# A nanobody against a YdhG-like protein, variant by variant

We began with a nanobody of 126 residues, modelled with all three of its CDR loops and a little of its framework resting on the target, a YdhG-like domain-containing protein from Bacteroidota. Nothing was measured at the bench: the structures and the effects on binding were all computed.

Target: MEALENYYLNKTEPNQSCLLALRSIILNQDKDINETQKWGMPCFCYKKKIFCYLWTNKKTNEPYILMVEGKLLDFPELEEGDRKKMKVLKVNPNQDLPIKTIETILQKALEFYRI

Starting nanobody: QVQLVETGGGLVQPGGSLRLSCTASGFDIEDRLMRWVRQAPGKGLEWLSGILIMVDTETYADSVKGRFTISRDNAKNTLYLQMNSLQPDDTAVYFCAAAVDENVSIFDRYGGRTYWGQGTQVTVSS

Computed backbone of the complex, before any changes:
Amino acid sequence: MEALENYYLNKTEPNQSCLLALRSIILNQDKDINETQKWGMPCFCYKKKIFCYLWTNKKTNEPYILMVEGKLLDFPELEEGDRKKMKVLKVNPNQDLPIKTIETILQKALEFYRI
Amino acid sequence: QVQLVETGGGLVQPGGSLRLSCTASGFDIEDRLMRWVRQAPGKGLEWLSGILIMVDTETYADSVKGRFTISRDNAKNTLYLQMNSLQPDDTAVYFCAAAVDENVSIFDRYGGRTYWGQGTQVTVSS
Repeated sequence: MEALENYYLNKTEPNQSCLLALRSIILNQDKDINETQKWGMPCFCYKKKIFCYLWTNKKTNEPYILMVEGKLLDFPELEEGDRKKMKVLKVNPNQDLPIKTIETILQKALEFYRI
Repeated sequence: QVQLVETGGGLVQPGGSLRLSCTASGFDIEDRLMRWVRQAPGKGLEWLSGILIMVDTETYADSVKGRFTISRDNAKNTLYLQMNSLQPDDTAVYFCAAAVDENVSIFDRYGGRTYWGQGTQVTVSS
């Protein structure tokens, strides 16, 4: 069994279901997105370029998508924190996923990878 | 050019504290697993601490856990090591290192890219 699948399987609810849903949403944005594991994190690549990661906040355990080229994205839902390149899209696992918002952000980000 | 420059070493009495800095140029530390490693006189390399900066995940060797704290300032592209309760056994040259890939051991010079600083001397003596 791959270490990547163990990452998802070792999560408790509601995080497990949330992370699996986010995994599916990300993979469905483009046929050229594939998943691997880097640094112990689910890592999604557009062709050969790293696009985003899935992770959880170490204090709150809340799921998030880490957008690698976050500095190219201007959405109020993306948080920079003390980062200068990457941005965080937090996802509340106790609410319905804002699927359209997530997809809008992901598709905007993919535009920079498709050129 | 990739460069790591350590500063902040010096002579300190037992029980004292020092803060080491490591400033990177030529790459962003945000993308890296950053590490502190030391080498005592006549000894091999000893890994002390690491931080995967993009997700703020820190690890420590048992020998320094509770006494040393790794941190960073992304805007200054700088890694820090706060060292407290220093003892003579902490006397060493201290290095920072940047790993490109998690599959790279800090001691594996053939498995990938690791960048090293020149080191800074820490001496703990009465």

Residues are numbered sequentially along each chain, not by an antibody scheme. In CDR2, Met54 lay among the target's Trp39, Met41, Tyr53, Leu66 and Met86. The nanobody's Leu33, Leu52 and Glu102 also gathered around Trp39, which sits in a loop. Along another target loop, the acidic Asp28, Glu30 and Asp31 of CDR1 faced Arg83, Lys84 and Lys85, while framework residues Arg72 and Asn74 held the target's Asp82.

Every substitution was made in the nanobody, on the best design so far, which we will call the parent.

## 1. Glu30→Lys

In CDR1, Glu30 leaned on the target's Arg83 and hydrogen-bonded to the backbone of Lys84 and Met86. With lysine there, the nanobody was predicted to bind far more weakly. No reliable pose emerged, plausibly because a positive side chain was repelled by an already positive loop.

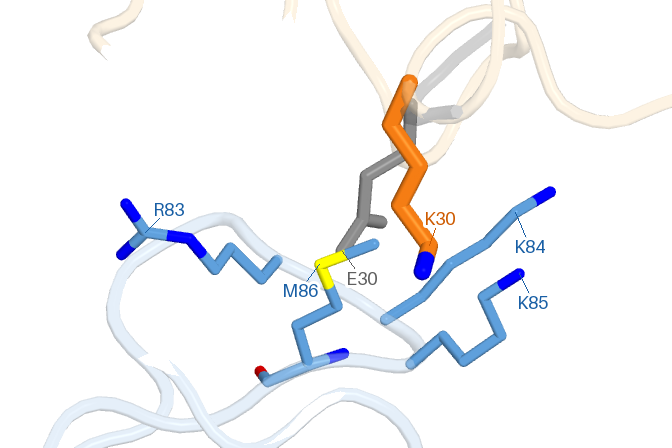
Glu30→Lys overlaid on the parent's pose, with the old side chain gray, the new one orange, and target residues Arg83, Lys84, Lys85 and Met86 blue. Dashes in these pictures mark polar contacts in a single prediction; some don't hold up in repeat predictions, and the text doesn't count them.

## 2. Leu52→Met

Leu52, in CDR2, rested against the target's Trp39. Methionine came out far behind in the prediction, and the complex could not be modelled with confidence. Both side chains are hydrophobic, so the difference may lie in leucine's branched, less flexible shape.

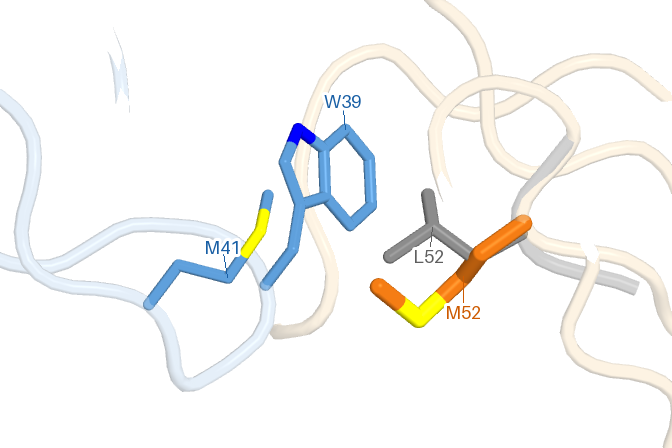
Leu52→Met beside target residues Trp39 and Met41.

## 3. Glu30→Gly

This substitution removed the side chain that met the target's Arg83, Lys84 and Met86. It was predicted to be advantageous, and the variant became the parent.

Gly30 made no lasting contact, and the links from Asp31 to target Lys85 and from Asp56 to target Lys58 disappeared. In exchange, Leu52, Val55 and Ala99 gained packing against the target's Met41, Tyr64 and Trp39, respectively. A more flexible CDR1 may have let the nanobody settle toward the hydrophobic surface.

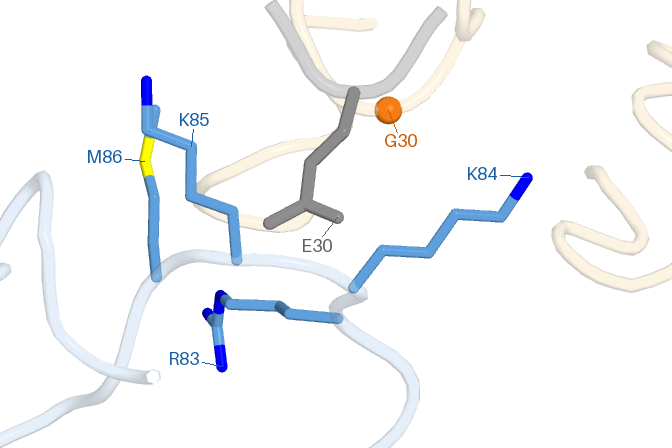
Glu30→Gly beside the target loop from Arg83 to Met86.

## 4. Thr57→Glu

In the parent, Thr57 of CDR2 hydrogen-bonded to the target's Trp55. Glutamate was predicted to bind more weakly and was not kept. It preserved that bond and added a salt bridge to target Lys58, but the packing on Met41 by Leu52 and on Tyr64 by Val55 was lost, as was Glu102's backbone bond to target Trp39. The new charge pair apparently did not repay those losses.

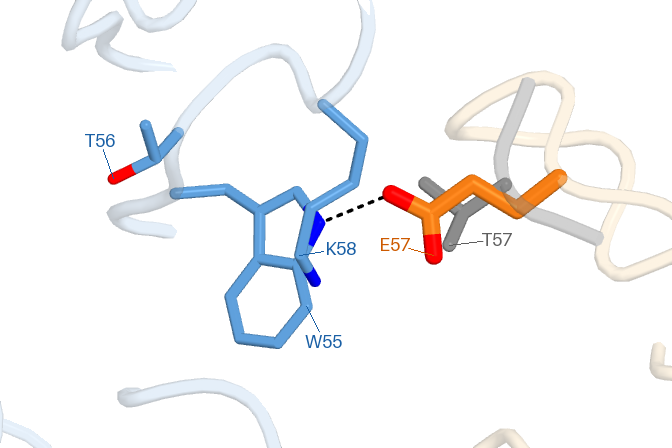
Thr57→Glu with target residues Trp55, Thr56 and Lys58.

## 5. Leu52→Asp, Ser105→Lys and Phe107→Tyr

Leu52 now touched the target's Trp39 and Met41. In CDR3, Ser105 grazed target Trp39 and Gly40, and Phe107 lay against target Trp55. Together the substitutions were predicted to be severely damaging, and left no dependable pose. Burying aspartate's charge in a hydrophobic patch was a likely cause, though the other changes may have contributed.

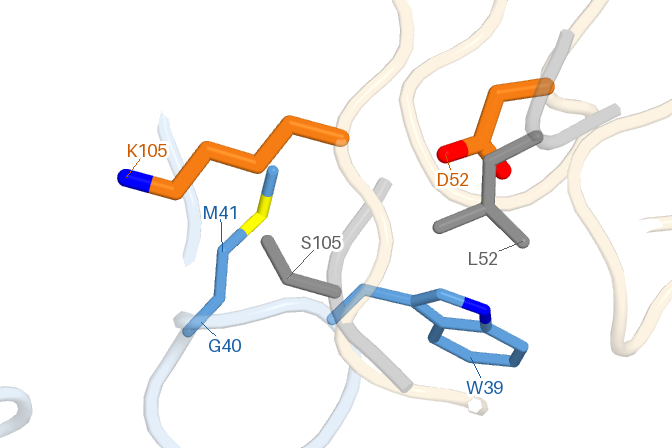
Leu52→Asp and Ser105→Lys near target residues Trp39, Gly40 and Met41.

## 6. Val55→Ile

Val55, in CDR2, sat on the target's strand residues Met41, Trp55 and Tyr64. Isoleucine, just one methylene larger, came out far behind in the prediction. It still reached Met41 and Trp55 but not Tyr64, and the nanobody's Leu52 parted from Met41. In this parent, the extra bulk may have nudged CDR2 out of position.

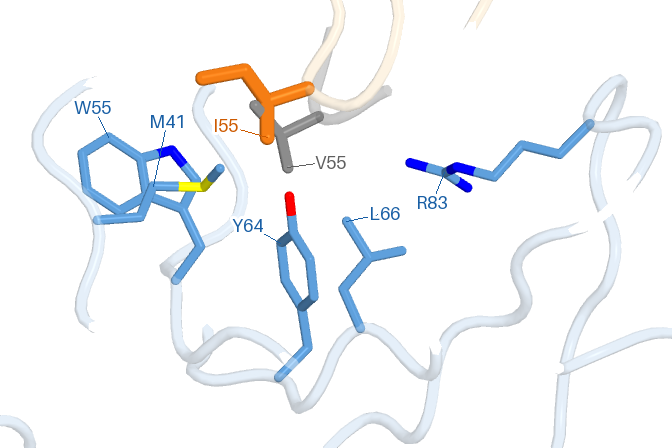
Val55→Ile among target residues Met41, Trp55, Tyr64, Leu66 and Arg83.

## 7. Gly30→Glu, Ala99→Val and Asn103→Ser

Gly30 had no regular partner. In CDR3, Ala99 touched the target's Trp39, and Asn103 only brushed its Gln37 and Lys38. This variant was predicted to bind more tightly, and all three substitutions were carried forward.

Glu30 again engaged target Arg83 and Lys84, and Asp31 recovered its salt bridge to target Lys85. Val99 stayed on Trp39, although the nanobody's Met54 lost touch with that ring, and Ser103 made no consistent contact. Valine may have filled the space better while CDR1 regained its hold, but no substitution can be credited alone.

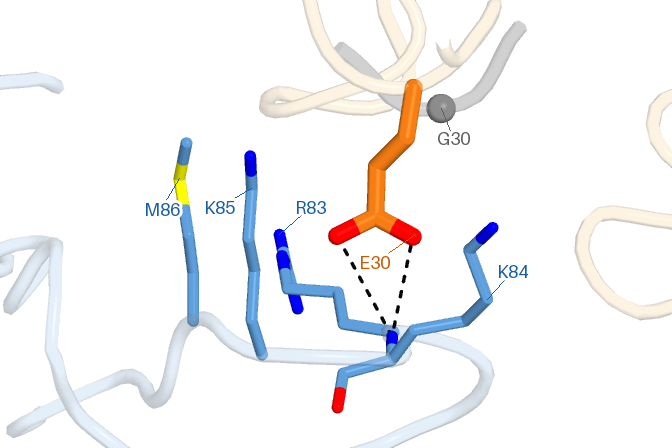
Gly30→Glu facing target residues Arg83, Lys84, Lys85 and Met86.

## 8. Val55→Ile, Asp56→Glu and Glu102→Arg

Val55 lay on the target's Met41 and Trp55, and Asp56 scarcely reached its Lys58. Glu102, in CDR3, contacted target Lys38 and Trp39, with a salt bridge to the first and a backbone bond to the second. The combination came out ahead in the prediction and became the parent.

Ile55 kept valine's partners. The longer Glu56 formed a salt bridge with target Arg83 and hydrogen bonds with Asp82 and Lys58. Arg102 gave up the salt bridge but added packing on target Ile50, and Met54 returned to Trp39. Since isoleucine alone had been predicted to hurt an earlier parent, its effect probably depended on its neighbours, perhaps Glu56.

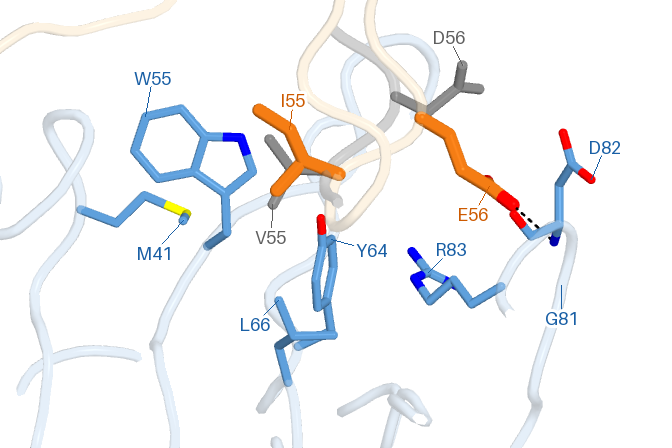
Val55→Ile and Asp56→Glu with target residues including Met41, Trp55, Asp82 and Arg83.

## 9. Val99→Gln

Val99 was part of the cluster around the target's Trp39. Predicted binding was much weaker with glutamine, and the nanobody found no convincing placement. A longer, polar side chain probably fitted poorly where the small, nonpolar alanine and valine had both been accommodated.

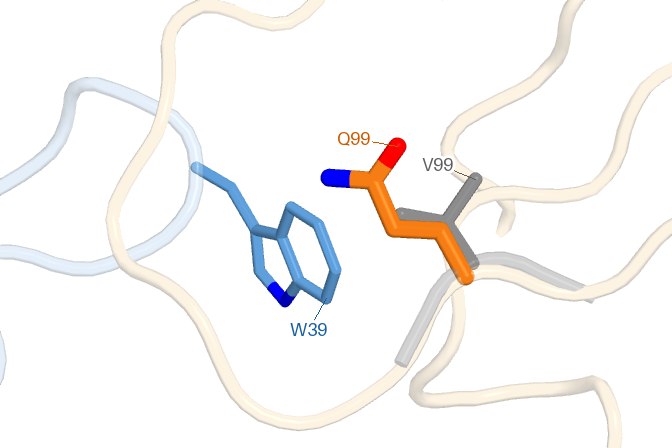
Val99→Gln next to the target's Trp39.

## 10. Arg102→Glu

Arg102 lay along the target's Lys38, Trp39 and Ile50, its backbone bonded to that of Trp39. The return to glutamate was predicted to be advantageous, giving a new parent. Glu102 lost Ile50, kept the other contacts and restored the salt bridge to Lys38. Complementary charge seemed to be worth more than extra packing, which suggests that variant 8 advanced despite its arginine.

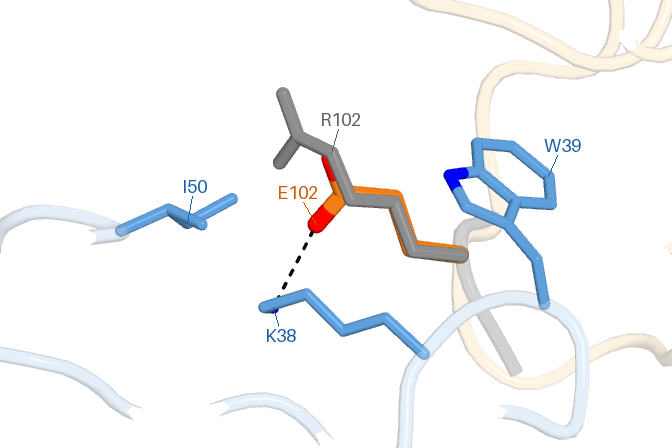
Arg102→Glu with target residues Lys38, Trp39 and Ile50.

## 11. Glu30→Trp, Leu52→Ile and Val100→Ser

Glu30 rested on the target's Arg83 and bonded to the backbone of Lys84, Lys85 and Met86. Leu52 pressed on target Trp39, which Val100 of CDR3 only skimmed. The prediction put this variant far behind the parent.

Trp30 touched only Met86, Ile52 remained on Trp39, and Ser100 had no stable partner. Both Asp28 and Asp31 lost their salt bridges to target Lys85. A bulky ring may have disrupted CDR1's polar network, although its effect was not isolated.

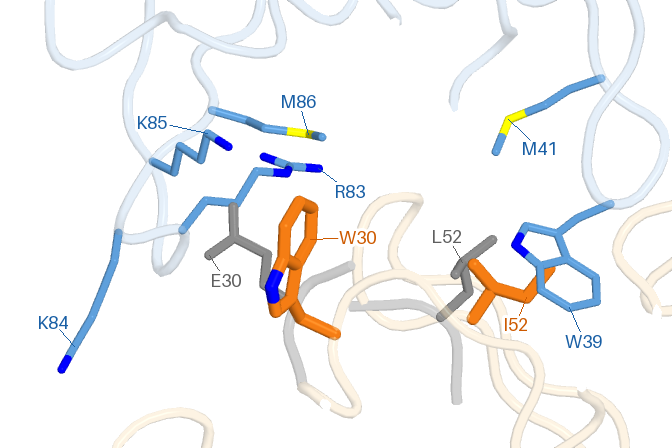
Glu30→Trp and Leu52→Ile with target residues Trp39, Met41 and Arg83 through Met86.

## 12. Leu52→Trp

Here the leucine against the target's Trp39 became a tryptophan itself. The substitution was predicted to be very damaging. Trp52 still touched Trp39, but the nanobody's Arg32 lost its packing there, Val104 lost its backbone bond to the same residue, and Met54 came away from target Met41. The large ring probably crowded its neighbours.

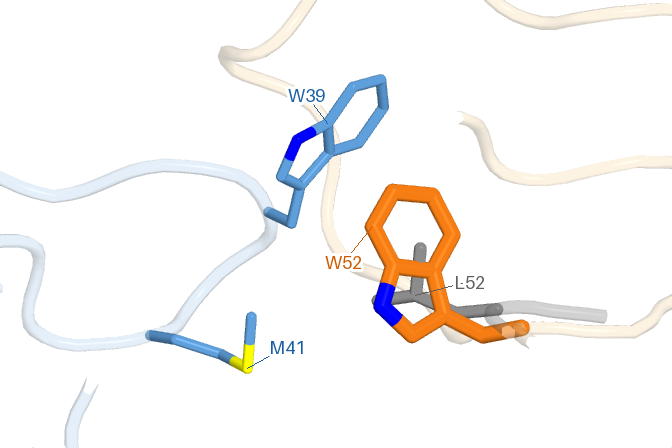
Leu52→Trp beside target residues Trp39 and Met41.

## 13. Met54→Phe, Ile55→Val and Ser103→Asn

Met54 occupied the patch formed by the target's Trp39, Met41, Tyr53, Leu66 and Met86. Ile55 touched target Met41 and Trp55, while Ser103 had no settled contact. The variant was predicted to bind much more weakly.

The contacts at all three positions were unchanged. Elsewhere, Glu30 lost its bond to target Met86, and Arg32 and Asn74 lost their packing on target Trp39 and Lys84, respectively. The rigid phenyl ring may have displaced them, but this variant alone could not show that.

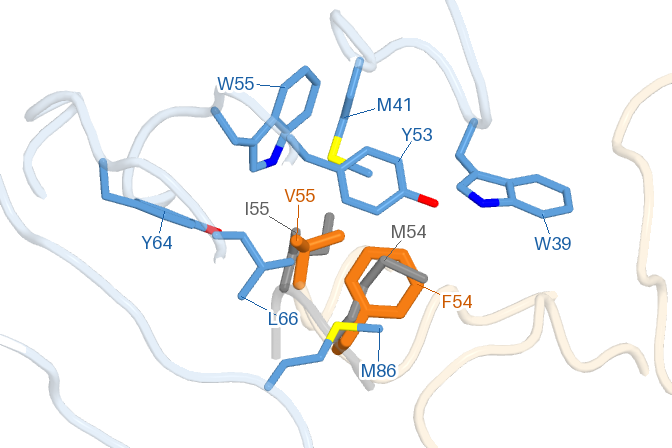
Met54→Phe and Ile55→Val among target residues including Trp39, Met41, Tyr53 and Trp55.

## 14. Met54→Ser, Ile55→Met and Val104→Asp

Met54 and Ile55 covered the target's hydrophobic patch, and Val104 of CDR3 held target Trp39 through packing and a backbone hydrogen bond. This set fell far behind in the prediction, with no trustworthy pose. Serine presumably left a cavity and aspartate put a charge beside the ring, though their shares could not be separated from that of Met55.

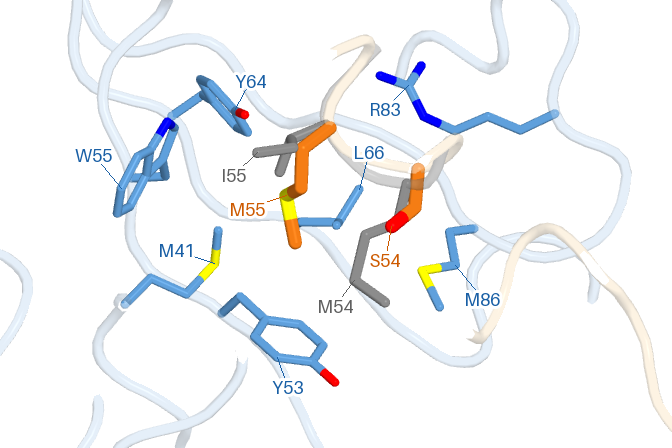
Met54→Ser and Ile55→Met among target residues including Met41, Tyr53, Trp55 and Leu66.

## 15. Arg32→Glu, Glu56→Arg and Val104→Thr

Arg32 of CDR1 and Val104 both lay against the target's Trp39, and Glu56 paired with its Arg83. The substitutions were predicted to do heavy damage.

The nanobody shifted on the target. Glu32 paired with target Lys38, which Glu102 let go. Arg56 paired with target Asp82 but sat close to the like-charged Arg83, and Thr104 left Trp39. The new salt bridges seem to have come at the expense of a better arrangement.

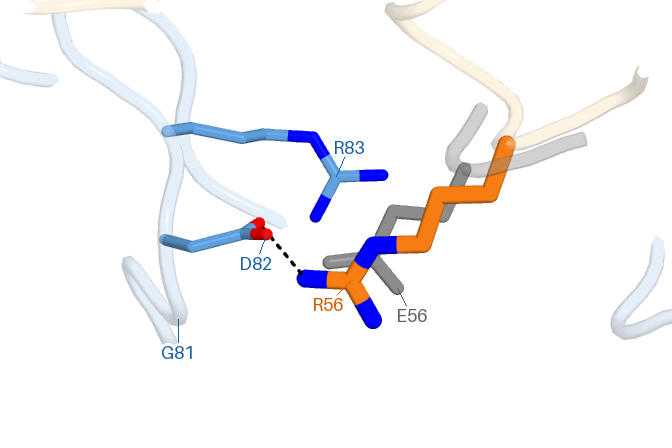
Glu56→Arg near target residues Gly81, Asp82 and Arg83.

## 16. Met54→Phe

This time Met54, nestled in the hydrophobic patch with its backbone bonded to target Arg83, was changed alone. Phenylalanine was predicted to bind far more weakly, so the parent stood. Phe54 kept the same partners, and only Glu30's bond to the backbone of target Met86 was lost. The contacts hardly explain so large an effect; perhaps methionine bends to fit where a ring cannot.

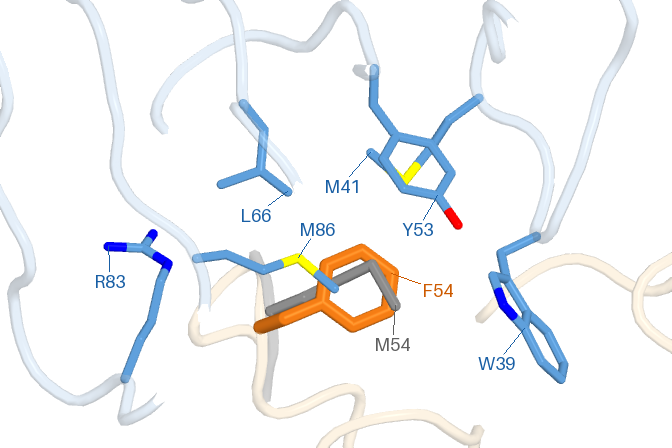
Met54→Phe with target residues Trp39, Met41, Tyr53, Leu66, Arg83 and Met86.

## What this target wants from a binder

The best design overall was variant 10, which differed from the start by Val55→Ile, Asp56→Glu, Ala99→Val and Asn103→Ser. It came out far ahead of the start in the prediction, with a confidently modelled interface.

Final nanobody: QVQLVETGGGLVQPGGSLRLSCTASGFDIEDRLMRWVRQAPGKGLEWLSGILIMIETETYADSVKGRFTISRDNAKNTLYLQMNSLQPDDTAVYFCAAVVDESVSIFDRYGGRTYWGQGTQVTVSS

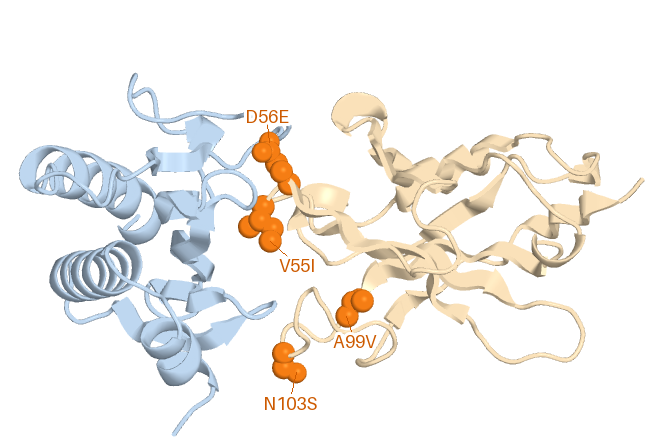
The whole final complex, with the target pale blue, the nanobody pale orange and the side chains that differ from the start as orange spheres.

The predictions favored, first, closely fitted hydrophobic side chains on the target's Trp39 and the neighbouring strands. In the nanobody that meant a flexible methionine at 54, leucine at 52 and a small nonpolar residue at 99, with Arg32, Leu33, Val104 and Ile106 completing the enclosure of Trp39. Position 55 suited valine or isoleucine depending on its surroundings, and isoleucine advanced only in the company of Glu56.

Second, they favored acidic residues facing the target's basic ones: Asp28 and Asp31 toward the Lys84 and Lys85 pair, Glu56 toward Arg83, and Glu102 toward Lys38. Glu30 bonded to the backbone of the target's basic loop, although glycine there came out ahead in the starting design.

The predictions argued against positive charge at nanobody positions 30 and 102, aromatic bulk at 52 and 54, and polar side chains in the hydrophobic centre. Even an added salt bridge was predicted to be a poor trade when the surrounding packing was lost with it.